# Designing a minibinder for a single-stranded DNA-binding protein

How can a small helical protein cover hydrophobic side chains on a β-sheet while accommodating the charged groups around them? This is the problem posed by the SSB domain of single-stranded DNA-binding protein 3 from Clostridium acetobutylicum.

Target sequence: MNKVVLIGRLTKDPELKFTPGTGTAVASFTLAVDRRFKKEGQQEADFIPIVVWGKQAESTANYMSKGKLMGVSGRIQTRSYDAKDGTRRYVTEIVAEEVQFLE

Starting binder: NRYVRLARRLVRNSKTQTTAAEFLAVLLEDAAASVSKRESDRIFRAMDRLLTDRAAKRYLRREAREIIRRA

In silico complex, binder last:
């Protein structure tokens, strides 16, 4: 099973792009998710990269902006590329399946 | 109560009540970090009333028991 459910706030306005081949919309943003553990009185957030495709991407870019509250359900996806220095880099992101505009 | 308002929106707009219950558990965990155990229990009970699917209710009840116990 690969499922993630998050509620958090956008750190920046979504970046909306369209694929060169099919013209499919893709929105990219980072969700700040408060950490569950509060026992030490130290509050930290995790900064989770989110990718949204298609009509939901356009809706997200139209309705959401920095600081607004959003729900995301989806899956963890990794991808890799070869950096200019010859090393292989891994990127971990959430591919949204369902989004919720909460604020 | 803003948590109950958000819960209502999550239930209304989620594709399935199972997915809604998962969002509700996440929301309850956030609430439990900010409010008392008594208030967390009130929020949980309101969330439970919003769900009609038995599996979704069972999931939320299981998660809420642990969330509130640990808060």
């Amino acid at each position: 099973m690969n499922k993630v459910v998050l509620i958090g706030r956008l750190t920046k306005d979504p970046e909306l792009k369209f694929t060169p081949g099919t013209g499919t919309a893709v929105a990219s943003f980072t969700l700040a998710v408060d950490r569950r553990f509060k026992k030490e009185g130290q509050q930290e957030a995790d900064f989770i990269p989110i990718v949204v495709w298609g009509k939901q991407a356009e809706s997200t870019a139209n309705y959401m902006s920095k600081g607004k509250l959003m729900g995301v359900s989806g899956r963890i996806q990794t991808r890799s590329y070869d950096a200019k220095d010859g090393t292989r880099r891994y990127v971990t992101e959430i591919v949204a399946e369902e989004v919720q505009f909460l604020e | 109560n803003r948590y109950v308002r958000l819960a209502r929106r999550l239930v209304r707009n989620s594709k399935t009540q199972t997915t809604a219950a998962e969002f509700l558990a996440v929301l309850l965990e956030d609430a439990a970090a900010s409010v008392s155990k008594r208030e967390s229990d009130r929020i949980f009970r309101a969330m439970d009333r919003l769900l009609t699917d038995r599996a979704a209710k069972r999931y939320l009840r299981r998660e809420a028991r642990e969330i509130i116990r640990r808060a």

All structures and binding effects here are computed, not measured, and may be mistaken. Each step modifies the best design so far. Target residues are always labelled as such; all others belong to the binder.

## Helices against the sheet

Step 1. L6 rests on target L102, L27 rests on target I7, and N13 grazes target E98 and Q100. Is it true that L6Y, N13D and L27F would leave binding unaffected?

Prediction: No, binding would drop sharply. All three positions keep their partners. The larger rings may fit poorly, or D13 may repel target E98, but no single cause is isolated.

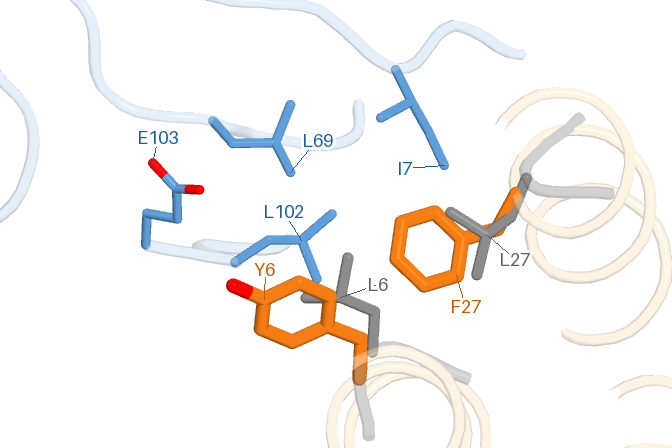
L6Y and L27F near target I7, L69, L102 and E103, with old side chains gray, new ones orange and target residues blue. Only one of the repeated predictions is pictured each time, with dashes for its possible hydrogen bonds; the text counts only contacts that most of the models share.

Step 2. E22 lies against target K3 and V5, forming a salt bridge with the lysine. Will E22Y let the modelled binder engage more strongly?

Prediction: No, about as strongly. Tyrosine touches both residues without the bridge, so its packing may offset the lost charge pair. E22 stays.

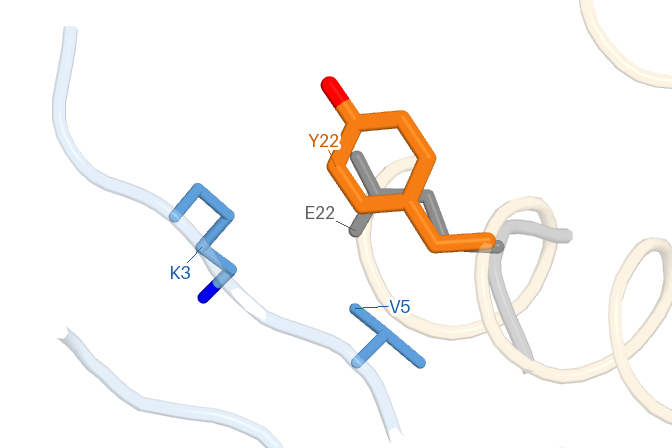
E22Y beside target K3 and V5.

Step 3. R9 contacts target L102, N13 skims target E98 and Q100, and E29 forms a salt bridge with target R36. How do R9V, N13E and E29D change predicted affinity?

Prediction: They probably leave it unchanged. V9 and D29 preserve the old contacts, and the E13 backbone hydrogen-bonds to target Q100, while F23 loses target I7. Gains and losses may cancel, and none of the substitutions is kept.

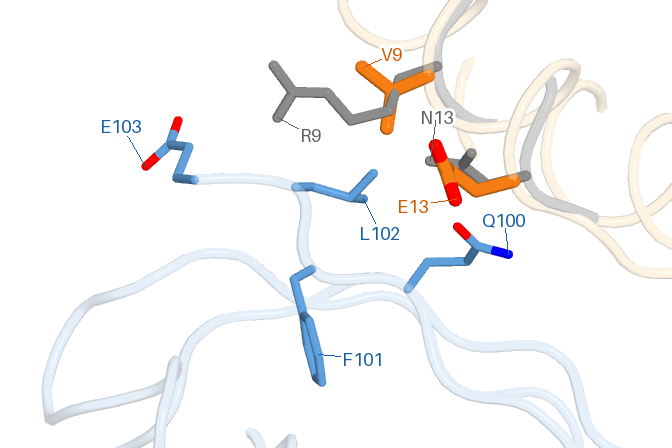
R9V and N13E near target Q100, F101, L102 and E103.

Step 4. L6 meets target L102, K15 lies against target E98 and bonds to it through its own backbone, and V35 has no lasting partner. Can I order L6Y, K15R and V35T without worrying about losing binding?

Prediction: No, binding likely drops steeply. The binder cannot be placed reliably on the target, so contacts offer no explanation.

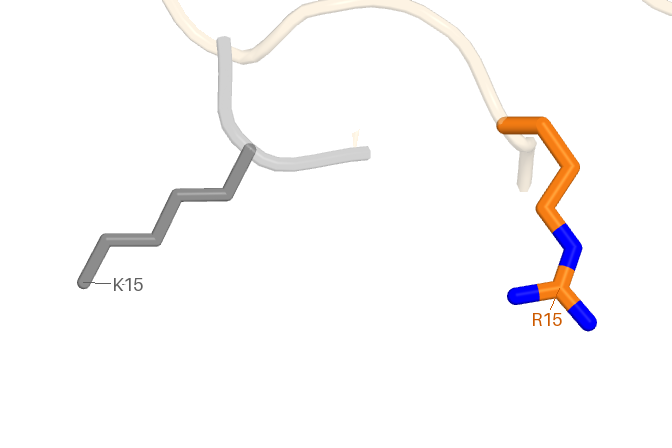
K15R, with the old binder laid onto the new pose.

Step 5. R9 touches target L102, E29 pairs with target R36, and A71 has no steady partner. Would R9K, E29D and A71Q leave binding unaffected?

Prediction: No, binding would rise, and all three carry forward. K9 and D29 retain the old contacts, while Q71 brushes target R36. These small changes do not clearly explain the gain, and E29D also appears in the neutral step 3.

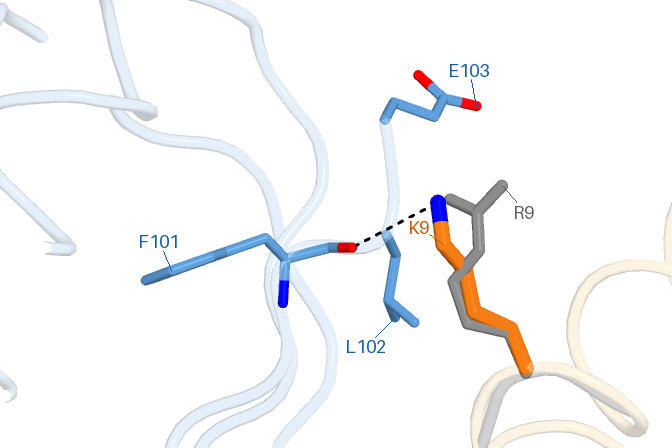
R9K near target F101, L102 and E103.

## The hydrophobic patch and its borders

Step 6. V26 covers target V5 and I7, L27 also meets target I7, and D29 pairs with target R36. Will V26H, L27V and D29Q strengthen modelled binding?

Prediction: No, it becomes much weaker. H26 keeps both partners and hydrogen-bonds to the backbone of target V5, but V27 scarcely reaches target I7, and Q29 loses the salt bridge. A polar ring on a hydrophobic patch, thinner packing and the missing charge could each contribute.

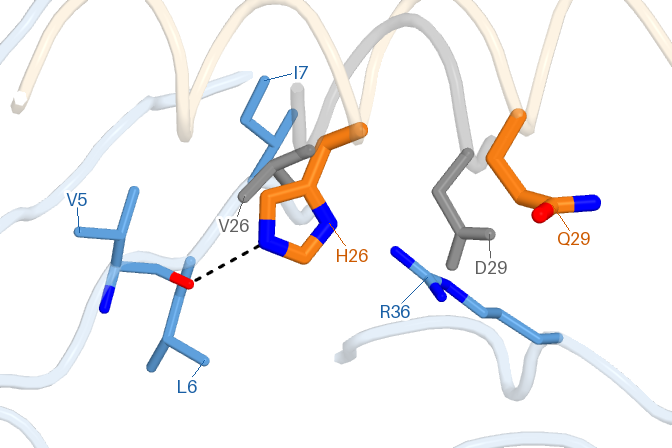
V26H and D29Q near target V5, L6, I7 and R36.

Step 7. K15 holds target E98, and V26 spans target V5 and I7. How do K15R and V26A change predicted affinity?

Prediction: They probably lower it. R15 adds a hydrogen bond to the backbone of target E97, but A26 and F23 both lose target I7, and helix 1 sheds some packing. Poorer hydrophobic coverage is a plausible cause, though V26A is not tested alone.

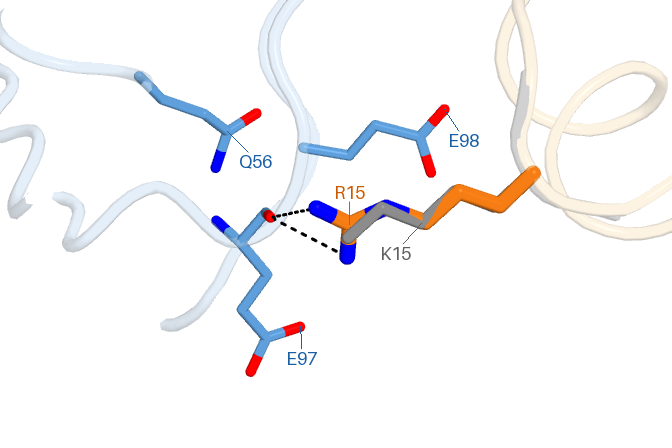
K15R near target Q56, E97 and E98.

Step 8. L6 now sits against target L69 and L102. Can I order L6Y without risking binding?

Prediction: Yes, binding should improve, and Y6 is kept. It retains both contacts and hydrogen-bonds to target E103, which loses its salt bridge with binder R2. A ring tipped with a hydroxyl seems to suit this boundary between nonpolar and charged surface. The losses in steps 1 and 4 may therefore reflect the accompanying substitutions or the earlier background.

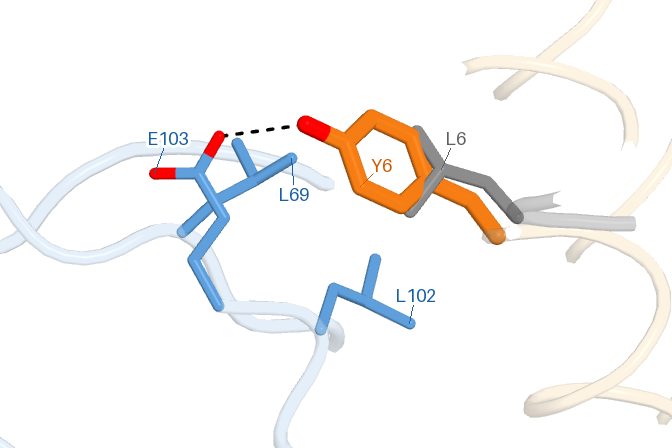
L6Y beside target L69, L102 and E103.

Step 9. S34, on helix 2, makes no lasting target contact. Is it true that S34R would leave binding unaffected?

Prediction: No, binding would drop. R34 forms a salt bridge with target D34, but binder D30 now also lies near that aspartate. Repulsion between the acids may outweigh the new pair.

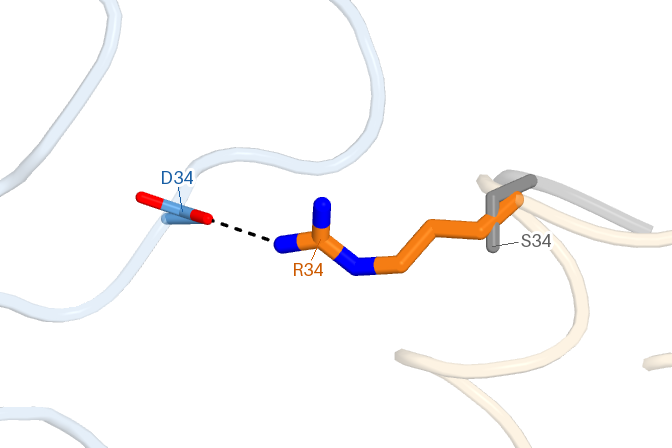
S34R beside target D34.

Step 10. L10 rests on target Q100 and L102, and S14 hydrogen-bonds to target Q100. Will L10I and S14A let the modelled binder engage more strongly?

Prediction: Yes, slightly, and both carry forward. A14 gives up the hydrogen bond, while I10 keeps its packing and bonds to target Q100 through its own backbone. K15 gains a bond to the backbone of target E97, and F23 reaches target E98. Together, the substitutions may seat the binder a little better along this strand.

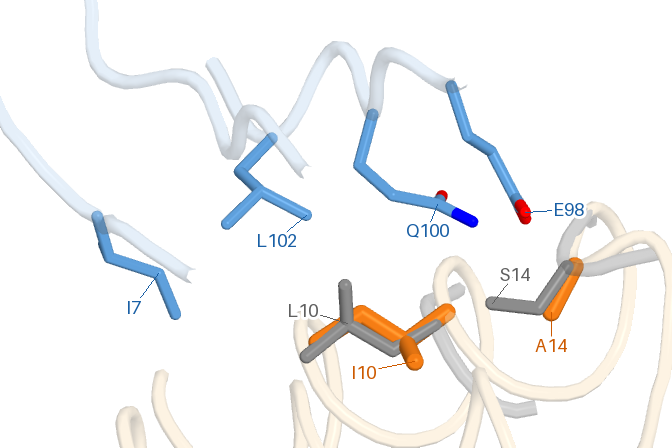
L10I and S14A near target I7, E98, Q100 and L102.

## The charged rim and the binder loop

Step 11. R70 sits near target R36, another positive charge. How does R70Q change predicted affinity?

Prediction: It probably leaves it unchanged. Q70 grazes target R36 and F37, and the I67 backbone bonds to target R36. The original repulsion may cost little, perhaps because water screens it. R70 stays.

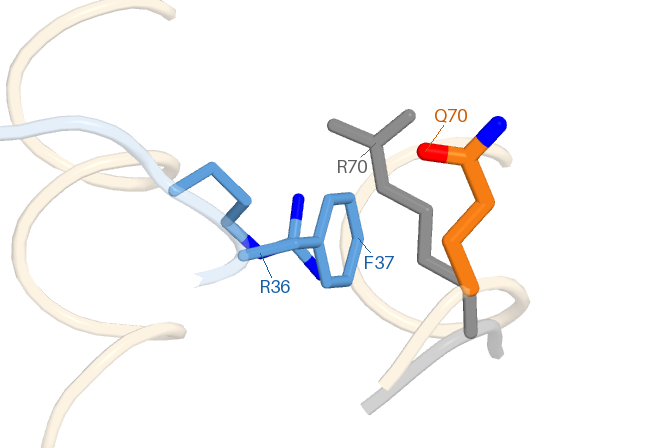
R70Q near target R36 and F37.

Step 12. K9 touches target L102 and bonds to its backbone, while R54 and I68 lack steady partners. Can I order K9R, R54P and I68L without losing binding?

Prediction: Yes, binding should hold steady. R9 still touches target L102 but bonds to the backbone of target F101, apparently an even trade. P54 and L68 remain off the interface, and the set is not adopted.

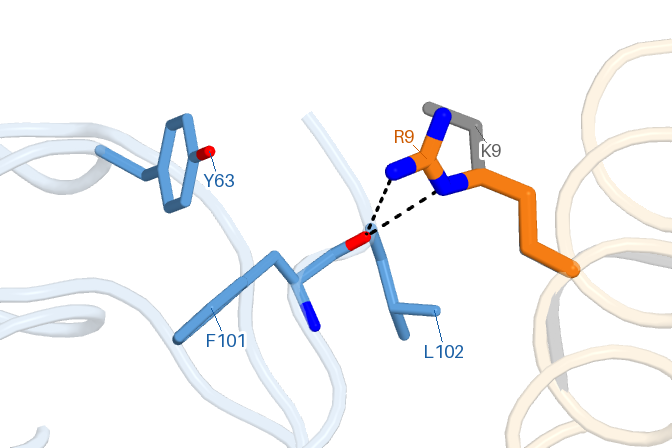
K9R near target Y63, F101 and L102.

Step 13. A14 skims target E98 and Q100, K15 hydrogen-bonds with target E97 and E98, and E22 pairs with target K3. Would A14R, K15R and E22D leave binding unaffected?

Prediction: No, binding would fall greatly. D22 keeps the salt bridge, but both arginines make only glancing contact, and position 15 loses its hydrogen bonds. Since R15 makes those bonds in step 7, the combination may be what unsettles the loop.

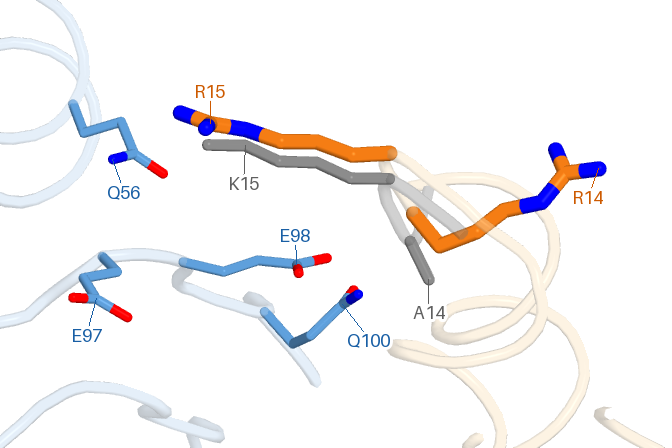
K15R and A14R near target Q56, E97, E98 and Q100.

Step 14. K15 bonds with target E97 and E98, while D30 hardly reaches target I7. Will K15R and D30Y strengthen modelled binding?

Prediction: No, it stays about the same. R15 preserves the loop's bonds and Y30 meets target L69, but K9 loses its packing against target L102 and I10 its bond to target Q100. These shifts may balance, and neither substitution is kept.

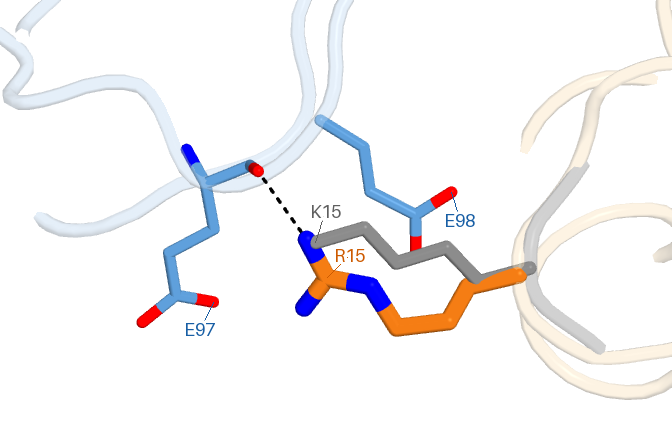
K15R beside target E97 and E98.

Step 15. A32 just brushes target R36. How does A32W change predicted affinity?

Prediction: It probably makes no difference. Tryptophan finds no steady partner, suggesting that its bulk points away from the target. A32 stays.

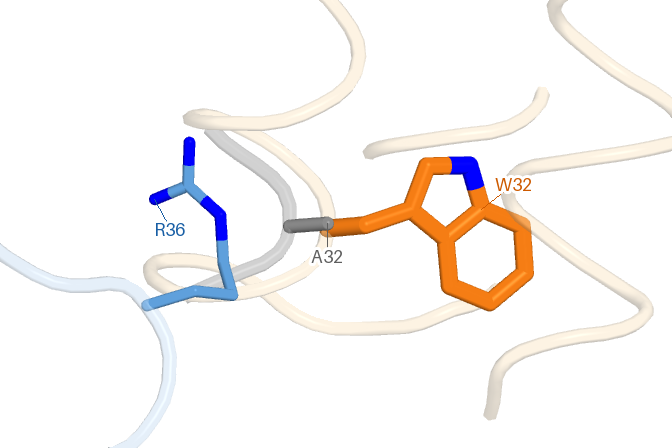
A32W with target R36.

Step 16. K15 bonds to the backbone of target E97 and, through its own backbone, to target E98. Can I order K15Y without worrying about binding?

Prediction: Yes, binding should hold steady. Y15 keeps the contacts with target E98 and exchanges the bond to target E97 for one to target Q56. The position may be tolerant because its backbone does part of the work. K15 stays.

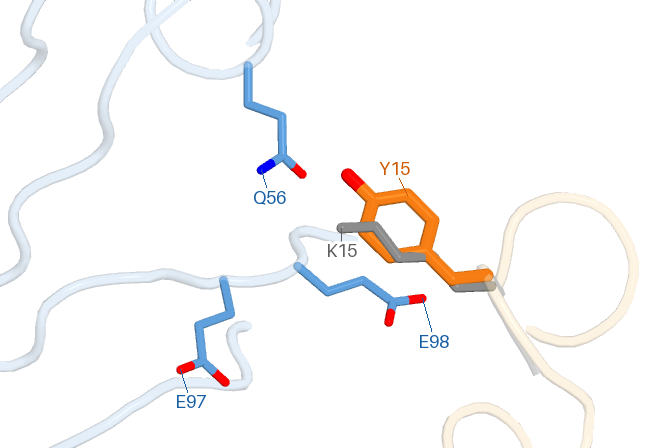
K15Y near target Q56, E97 and E98.

## The whole interface

The best design overall comes from step 10 and carries L6Y, R9K, L10I, S14A, E29D and A71Q. It is predicted to bind far better than the start, with a confidently modelled interface.

Final binder: NRYVRYARKIVRNAKTQTTAAEFLAVLLDDAAASVSKRESDRIFRAMDRLLTDRAAKRYLRREAREIIRRQ

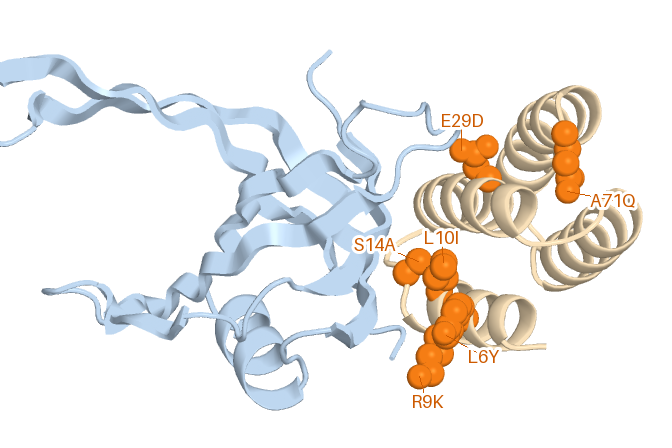
The final complex, with the target pale blue, the binder pale orange and side chains that differ from the start as orange spheres.

The predictions favor a hydrophobic center, with F23 over target V5 and G71 to S73, V26 across target V5 and I7, and L27 against target I7. Beside it, they favor tyrosine at position 6 to reach target E103, the only gain traced to a single substitution. K9 and an aliphatic side chain at position 10 cover target L102.

In the loop, the favored design has a small residue at position 14 and a backbone bond from position 15 to target E98, which lysine, arginine or tyrosine can supply. An acid at position 29 pairs with target R36, while position 22 accepts glutamate or tyrosine beside target K3.

The predictions argue against arginine at position 34. Less certainly, because the evidence comes from combined substitutions, they discourage small or polar residues at 26, resizing L27, and bulky charge at 14. Adding bulk at 32 or removing the charge at 70 brings no expected benefit.